# An antibody Fv against a YwqK family antitoxin

The starting design was an antibody Fv that laid loops from both chains across the strands and connecting loops of its target, a bacterial antitoxin of the YwqK family.

Target sequence: MNEELVVDGERVDRYANGTVKAVGHVRDGQLDGAWRWYRIDGSLMRTGQFDLGVQVGQWQTFDRTGRLVKTTTFKPRPVA

Starting design: VH: EVQLVESGGSVVQPGRALRLSCAASGITLSDYFMYWVRQAPGKGLEWLGVIFKGSSDTYYADSVKGRFTISRDNSKNTLYLQMNSLRIEDTAVYYCAKARDSPSPGGFLMDVWGQGTTVTVSS VL: QSVLTQPRSVSGSPGQSVTISCTGTSSDVISLAFISWYQQHPGKAPKFMIYDVSKRASGVPDRFSGSKSGNTASLIISGLQAEDEADYYCSSPGDDESTVFGGGTQLTVL

This is the structural model for those sequences.
């Protein structure tokens, strides 16, 4: 079983052809702050954000022409 | 209660076409991303494609791209899968499924499934 | 494209716990944030069980739980019951709008 090391800071995941698949930040080994996802053709697919691994706030999905087709809103991260 | 009921499965020869239907009740289909998924005998689940809520935009798995077409008739609250140039390996149970409203990348949470309709492609 | 690898089968006795793994094959940390799990009894449609790694779908008993570590997600079934005997599939986002399913795991309750 290979585990990929999660490195803090800016992270860019790419498709095999080198185009951007996802971009955002990692903090304390977790997804944190704003994140964006793209399709292979470069069109924006989704935006959202994490609070240390927890989906929070408004998440939006776009079609290939750039029209907003879905919005989901998450509650703030529970206080532990 | 949300229900999805597939129909139109049959036994057909290779090279033929077949249209499957998925009738919905308890929801308005156009409010949801909708999916087709198949399962060959004794095999796992294979995602086939999606139609977007609020539009006719579609996306397909490579295995069926160019041969299968997903469409929706909002007046009948019915989803369709048009299958052309059928092959023996298309033999499967075919399910339609409704997306859950979810922020996951893509629309991948299939919270309600139909019971399936069986397509057998044989000579 | 992502591939999700599951063990072919697992088994457990009533009352015990069993774990079903689901391992990604590439830079899957992000995709694994969105792992879902489906249960399928013979001759039946899949049933939506777990989403976003660890959230239970409505009506799913709390003896079903999910987790992840690295590029491996796990479905944990505690207090195993006879009716838990079924096939289990993990699923994640693939490229673009596609969805990837794992190969499935047959759970046998001994």
């Amino acid at each position: 079983m290979n585990e990929e090391l999660v490195v803090d800071g800016e992270r860019v995941d790419r498709y095999a052809n080198g185009t951007v698949k996802a971009v955002g930040h990692v903090r304390d080994g977790q997804l944190d702050g704003a994140w964006r996802w793209y399709r292979i053709d470069g069109s924006l697919m989704r935006t959202g954000q994490f609070d240390l691994g927890v989906q929070v706030g408004q998440w939006q999905t776009f079609d290939r022409t750039g029209r907003l087709v879905k919005t989901t809103t998450f509650k703030p991260r529970p206080v532990a | 209660e949300v229900q999805l009921v597939e129909s139109g499965g049959s036994v057909v020869q290779p090279g033929r076409a077949l249209r499957l239907s998925c009738a919905a009740s308890g929801i308005t289909l156009s409010d949801y991303f909708m999916y087709w998924v198949r399962q060959a005998p004794g095999k796992g689940l294979e995602w086939l494609g999606v139609i977007f809520k609020g539009s006719s935009d579609t996306y397909y798995a490579d295995s069926v791209k160019g041969r299968f077409t997903i469409s929706r008739d909002n007046s009948k609250n019915t989803l369709y899968l048009q299958m052309n140039s059928l092959r023996i390996e298309d033999t499967a149970v075919y399910y339609c499924a409704k997306a859950r409203d979810s922020p996951s990348p893509g629309g991948f949470l299939m919270d309600v499934w139909g019971q399936g309709t069986t397509v057998t492609v044989s000579s | 494209q992502s591939v999700l690898t599951q063990p072919r089968s697992v088994s457990g006795s009533p009352g015990q716990s069993v774990t079903i793994s689901c391992t990604g094959t590439s830079s899957d940390v992000i995709s694994l944030a969105f792992i879902s799990w489906y249960q399928q009894h013979p001759g039946k449609a899949p049933k939506f069980m777990i989403y976003d790694v660890s959230k239970r779908a409505s009506g799913v008993p709390d003896r079903f739980s999910g987790s992840k570590s690295g590029n491996t997600a796990s479905l944990i079934i505690s207090g195993l019951q006879a009716e838990d005997e079924a096939d289990y599939y993990c699923s994640s986002p693939g490229d673009d709008e596609s969805t990837v399913f794992g190969g499935g795991t047959q759970l046998t309750v001994l």

All structures and effects on binding described here were computed, not measured. Residues are numbered sequentially along each chain, not by an antibody scheme.

The heavy chain covered target Asp63, Val69, Lys70 and Phe74, and its CDR-H3 backbone hydrogen-bonded to target Arg46. Light-chain Ile30 and Phe34 rested on a hydrophobic patch formed by target Leu31, Trp35, Trp37 and Trp59. Light-chain Asp95, Asp96 and Glu97 faced target Lys21, Arg39 and Arg64.

## The CDR3 loops and their surroundings

With heavy-chain Ser102→Leu + light-chain Asp95→Lys, predicted affinity fell below that of the starting design. The serine had only grazed the target, but the aspartate had lain against target Tyr15 and Ile40 and formed a salt bridge with Lys21. The mutant could not be placed reliably, so loss of that bridge was only a plausible cause.

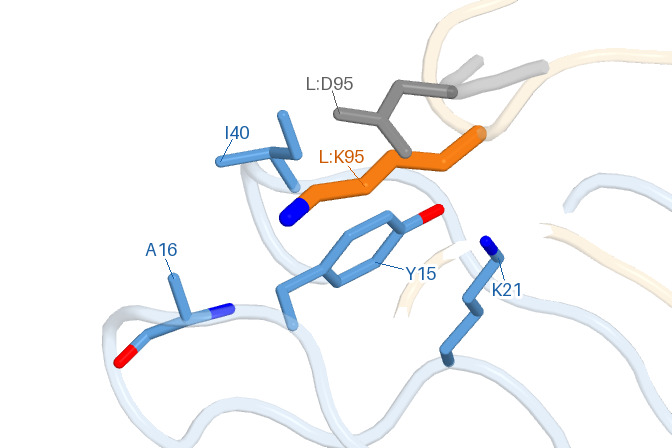
Light-chain Asp95→Lys is overlaid on the earlier pose near target Tyr15, Lys21 and Ile40, with the old side chain gray, the new one orange and target residues blue. The close-ups each come from a single predicted structure, whose polar contacts are dashed; a bond that most other predictions lack is treated as absent in the text.

The heavy-chain Pro105→Val + light-chain Asp95→Ser mutant was expected to bind more weakly than the starting design. The proline had touched target Trp37 and made a backbone hydrogen bond to Arg46. No dependable arrangement emerged for the mutant. Valine may have loosened a loop that proline held rigid, and serine could not replace the aspartate's charge.

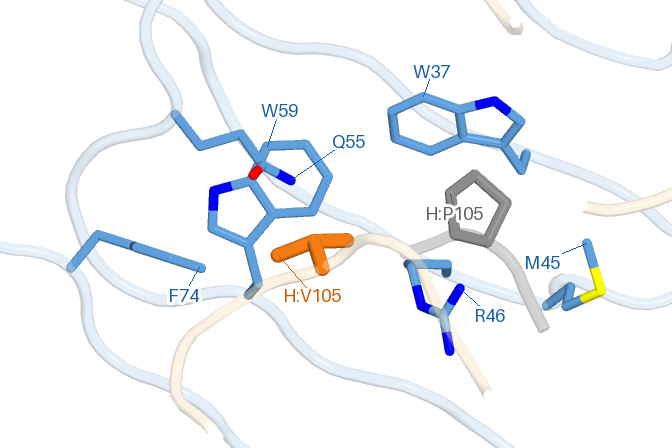
Heavy-chain Pro105→Val is overlaid on the earlier pose beside target Trp37, Arg46 and Trp59.

Heavy-chain Gly106→Gln + light-chain Asp96→Trp was read as a probable loss of computed affinity. The glycine had skimmed target Arg46 and Lys70, while the aspartate had fitted against Arg39 and Ile40, hydrogen-bonding to the latter's backbone. The mutant's position was uncertain, but both replacements added bulk, and tryptophan could not accept that bond as a carboxylate does.

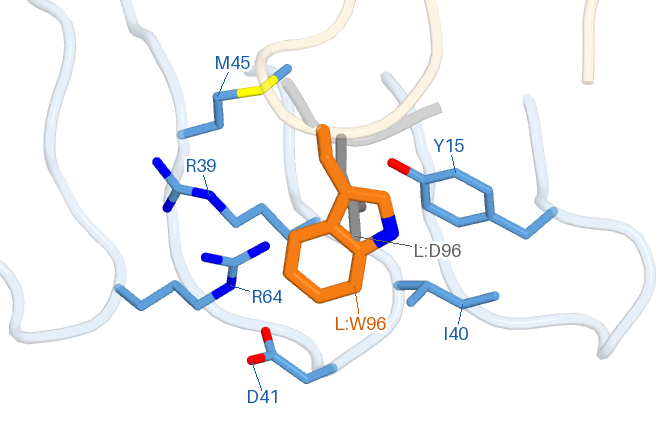
Light-chain Asp96→Trp is shown with target Arg39, Ile40 and Arg64.

With light-chain Ser26→Thr, predicted affinity stayed about where it was. The serine had brushed target Glu4, and threonine made no lasting contact, as might be expected at the rim of an interface. The mutation was not kept.

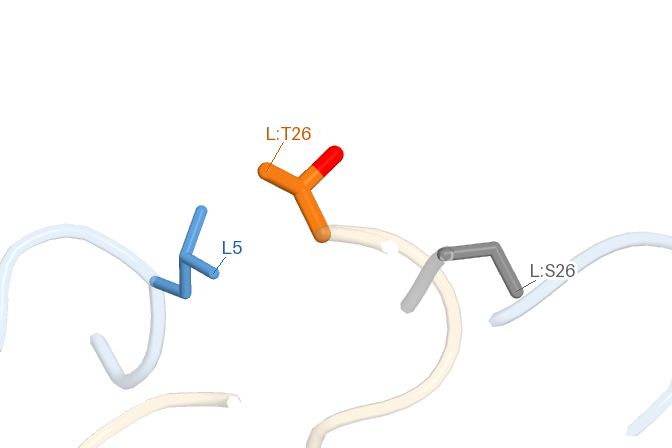
Light-chain Ser26→Thr is shown near target Leu5.

The heavy-chain Ser104→Tyr + light-chain Asp96→Tyr mutant was predicted to bind less well than the starting design. Both original residues had made hydrogen bonds, the serine through its backbone to target Arg46 and the aspartate to the backbone of target Ile40. Two aromatic rings may have crowded these sites, although the modelled complex was too uncertain to show it.

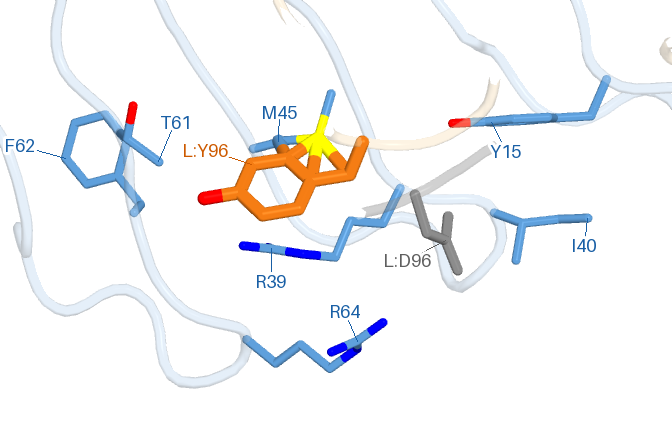
Light-chain Asp96→Tyr appears among target Tyr15, Arg39, Ile40 and Arg64.

For heavy-chain Phe33→Met + light-chain Asp96→Gly, the prediction pointed to a loss of affinity. The phenylalanine had leaned on target Val69 and Lys70, and the mutant had no well-defined placement. Since glycine adds no bulk, a missing carboxylate was a more consistent explanation than crowding for all the light-chain Asp96 mutants, though each also carried a heavy-chain mutation.

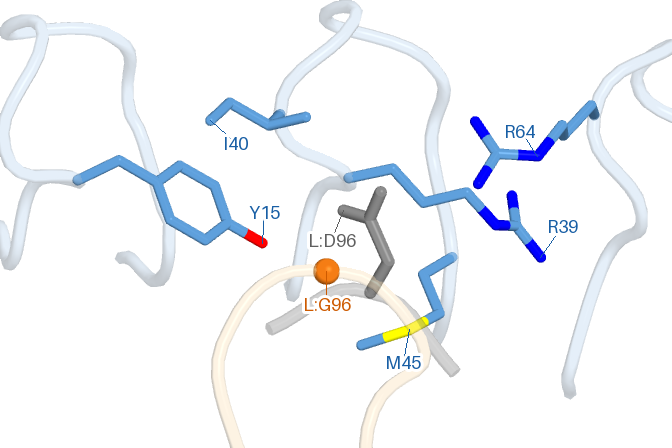
Light-chain Asp96→Gly is shown beside target Arg39, Ile40 and Met45.

## The basic patch at target Lys21, Arg39 and Arg64

With heavy-chain Pro105→Val + light-chain Glu97→Lys, computed affinity dropped. The glutamate had formed salt bridges with target Arg39 and Arg64, which lysine would be expected to repel. With no trustworthy structure for the mutant, and with the proline beside target Trp37 also gone, the cause could not be assigned.

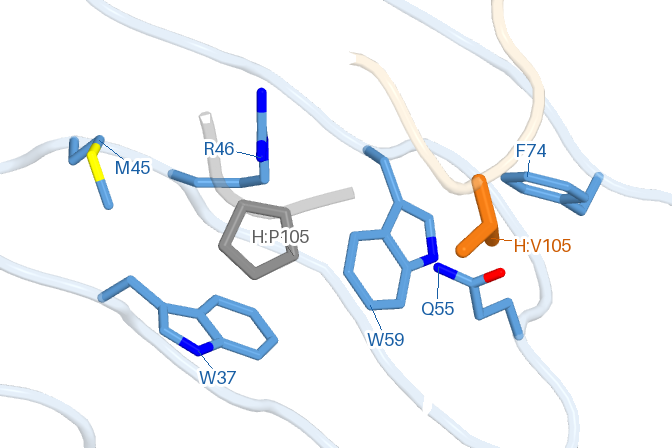
Heavy-chain Pro105→Val is superimposed on the earlier pose near target Trp37, Arg46 and Trp59.

The single mutant light-chain Glu97→Lys was expected to bind more weakly than the starting design. It too lacked a reliable placement, but it showed that this mutation alone was enough to worsen the prediction, presumably by setting a positive charge against two target arginines.

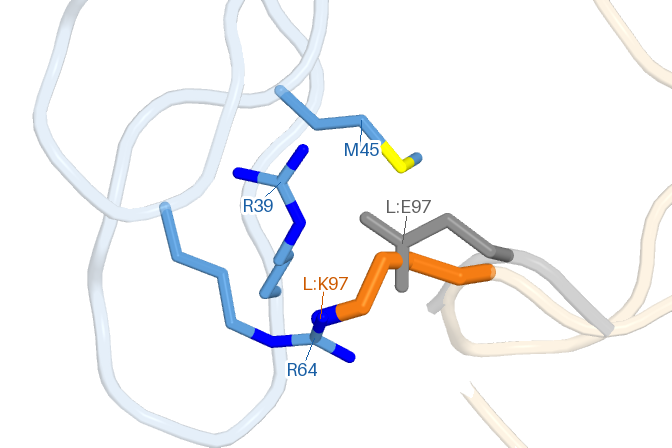
Light-chain Glu97→Lys is overlaid on the earlier pose with target Arg39, Met45 and Arg64.

Light-chain Glu97→Asp + Ser98→Ala was read as a probable gain in predicted affinity, and the mutant became the best design so far. Aspartate kept the salt bridges to target Arg39 and Arg64, while neither serine nor alanine engaged the target steadily. The contacts therefore did not explain the gain. A shorter acid may have had less freedom to lose on binding, or alanine may have favored the loop's bound shape.

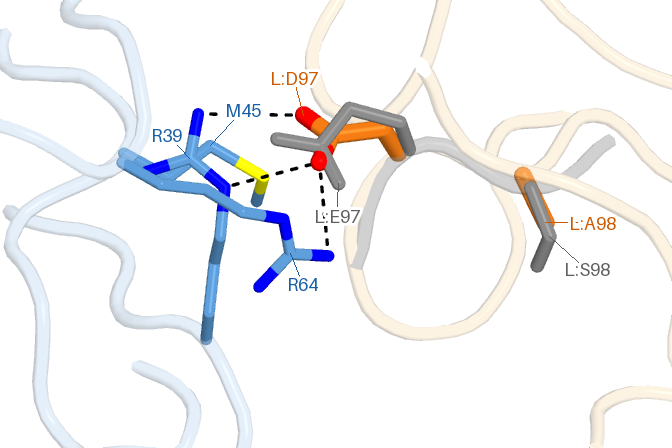
Light-chain Glu97→Asp + Ser98→Ala is shown with target Arg39, Met45 and Arg64.

With light-chain Ser27→Thr + Asp95→Leu, predicted affinity fell relative to that new design. The serine had made only glancing contact with target Arg11 and Asp13, whereas the aspartate had met Tyr15 and paired with Lys21. The mutant's binding mode was unresolved. Leucine, like lysine and serine before it, lacked the negative charge, which suggested a shared cause without isolating it.

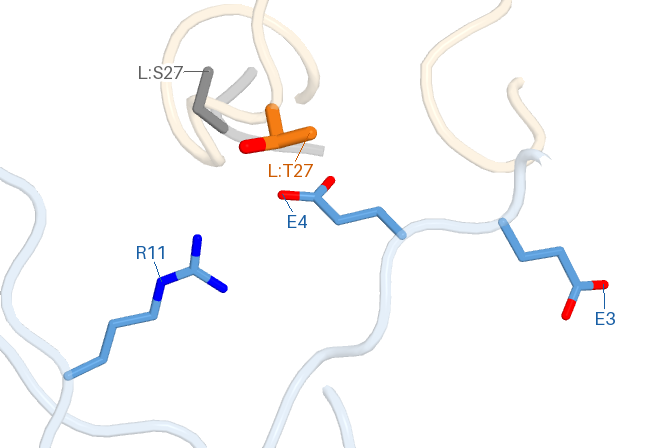
Light-chain Ser27→Thr appears near target Glu3, Glu4 and Arg11.

## CDR-H2 and the strand at target Val69 and Lys70

The heavy-chain Lys53→Glu mutant was predicted to bind more strongly than the best design so far, and replaced it. Lysine had rested against target Val69, next to the similarly charged Lys70. Glutamate lay along that target lysine and formed a salt bridge with it, the likeliest source of the gain.

Contacts also shifted elsewhere. Heavy-chain Ser55 gained a hydrogen bond to target Asp63, heavy-chain Asp57 settled against the same residue, and light-chain Asp28 approached the like charge of target Asp13. Heavy-chain Arg100 lost its backbone hydrogen bond to target Lys70, and light-chain Phe34 left target Trp37 and Trp59.

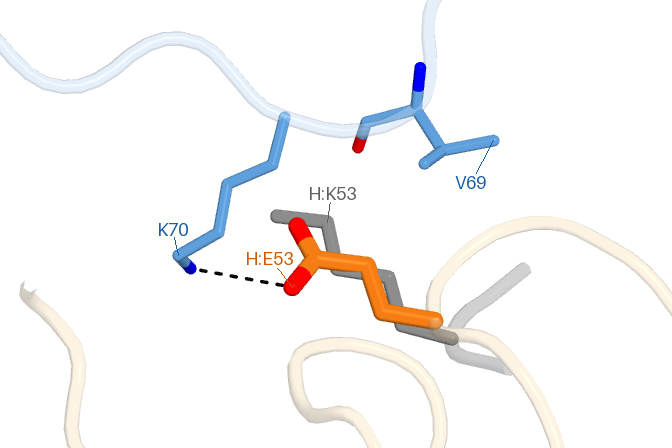
Heavy-chain Lys53→Glu is shown beside target Val69 and Lys70.

## The loops around the target's aromatic face

For light-chain Ile30→Glu + Ala33→Val, the prediction pointed to higher affinity, and both mutations were carried forward. The local contacts gave little reason: glutamate gave up isoleucine's contact with target Trp37 and sat near the similarly charged Asp13, while valine just reached target Leu31, where alanine had made no steady contact.

The benefit may have come from a resettling of the whole interface. Heavy-chain Asp57 gained a salt bridge, and heavy-chain Thr58 a backbone hydrogen bond, to target Arg64, while light-chain Asp28 came against target Lys21. In exchange, heavy-chain Ser55 lost its bond to target Asp63, and light-chain Asp96 lost a salt bridge to target Arg64.

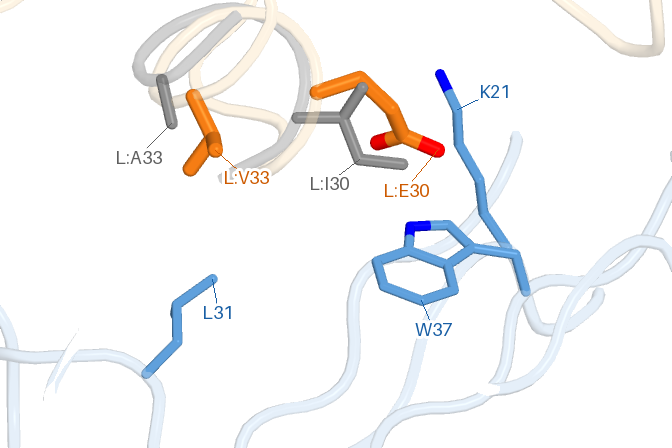
Light-chain Ile30→Glu + Ala33→Val is shown with target Lys21, Leu31 and Trp37.

With heavy-chain Pro105→Val + light-chain Asp95→Ser made in this background, predicted affinity fell sharply. Valine kept proline's contact with target Trp59 and also pressed against Trp37 and Arg46, but the backbone hydrogen bond to Arg46 disappeared. Serine lost the salt bridge to target Lys21 and scarcely reached Tyr15. Heavy-chain Thr58 also lost its bond to target Arg64. Extra packing apparently could not repay these polar losses, although each mutation's share remained unknown.

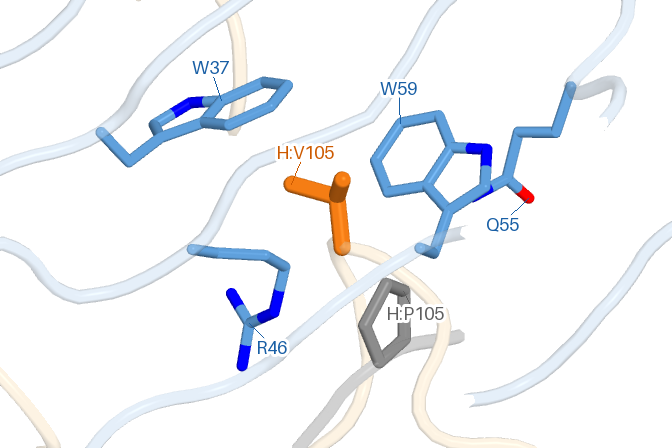
Heavy-chain Pro105→Val is shown with target Trp37, Arg46 and Trp59, the earlier binder overlaid on the new pose.

The light-chain Phe34→Leu mutant was expected to bind more weakly than the best design so far. By this stage the phenylalanine only brushed target Gln55, and leucine made no persistent contact. So small a change hardly explained the result, though the ring may have supported neighboring binder loops.

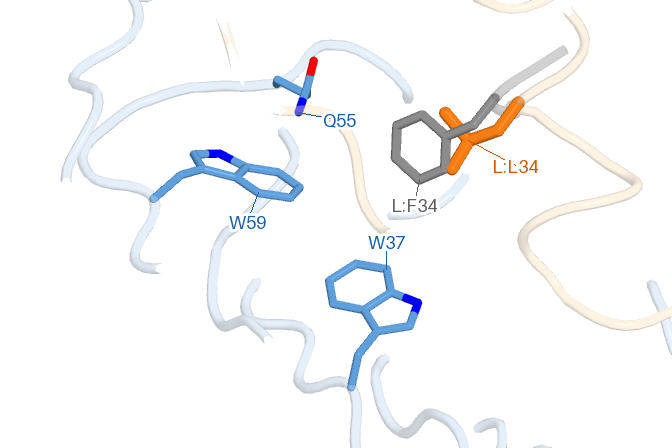
Light-chain Phe34→Leu appears near target Trp37, Gln55 and Trp59.

Heavy-chain Asp101→Trp was read as a probable loss of modelled affinity. Aspartate had lightly touched target Lys70, and the much larger tryptophan merely skimmed Lys70 and Thr72, although light-chain Phe34 moved against target Gln55. The contacts offered no clear cause. Removing an acid near a target lysine, or disturbing CDR-H3, may have contributed.

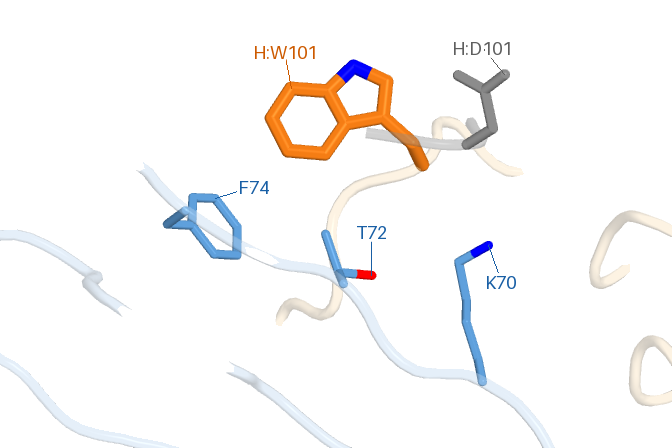
Heavy-chain Asp101→Trp is shown with target Lys70, Thr72 and Phe74.

With light-chain Val29→Ile, predicted affinity was essentially unchanged, and valine was retained. Both residues nestled against target Leu31 and Trp35 and made a backbone hydrogen bond to Asp13. Isoleucine also reached target Arg11, with no evident benefit.

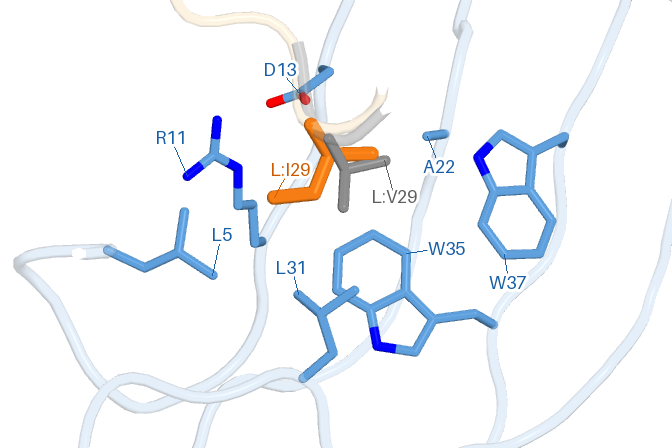
Light-chain Val29→Ile is shown among target Arg11, Asp13, Leu31 and Trp35.

## The interface as a whole

The best design overall combined heavy-chain Lys53→Glu with light-chain Ile30→Glu + Ala33→Val + Glu97→Asp + Ser98→Ala. Its predicted binding was far better than that of the starting design, and its interface was modelled with moderate confidence.

Final design: VH: EVQLVESGGSVVQPGRALRLSCAASGITLSDYFMYWVRQAPGKGLEWLGVIFEGSSDTYYADSVKGRFTISRDNSKNTLYLQMNSLRIEDTAVYYCAKARDSPSPGGFLMDVWGQGTTVTVSS VL: QSVLTQPRSVSGSPGQSVTISCTGTSSDVESLVFISWYQQHPGKAPKFMIYDVSKRASGVPDRFSGSKSGNTASLIISGLQAEDEADYYCSSPGDDDATVFGGGTQLTVL

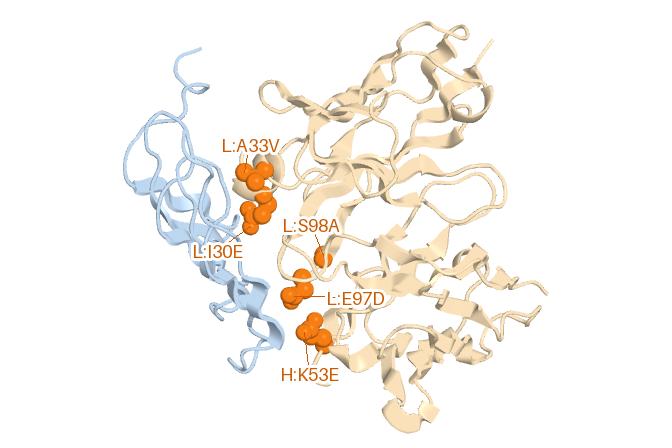
The final complex is shown with the target pale blue, the binder pale orange and the side chains that differ from the start as orange spheres.

The predictions favored acidic side chains opposite the target's basic residues. The clearest cases were glutamate at heavy-chain position 53, facing target Lys70, and an acid at light-chain position 97, facing target Arg39 and Arg64. Light-chain Asp95, paired with target Lys21, and light-chain Asp96, bonded to the backbone of target Ile40, also appeared worth preserving, although neither was mutated alone. Heavy-chain Asp57 and light-chain Asp28 supplied further salt bridges to target Arg64 and Lys21, respectively.

Nonpolar and aromatic residues carried much of the remaining interface. Heavy-chain Phe33, Phe52 and Tyr59 covered the target from Thr61 to Val69, and heavy-chain Pro103 met target Phe74. Heavy-chain Pro105 lay on target Trp59 while bonding through its backbone to Arg46. In the light chain, either valine or isoleucine suited position 29, and phenylalanine was preferred to leucine at position 34.

The predictions disfavored lysine at heavy-chain position 53 or light-chain position 97, tryptophan at heavy-chain position 101, and every combination tried that removed a negative charge from light-chain positions 95 to 97.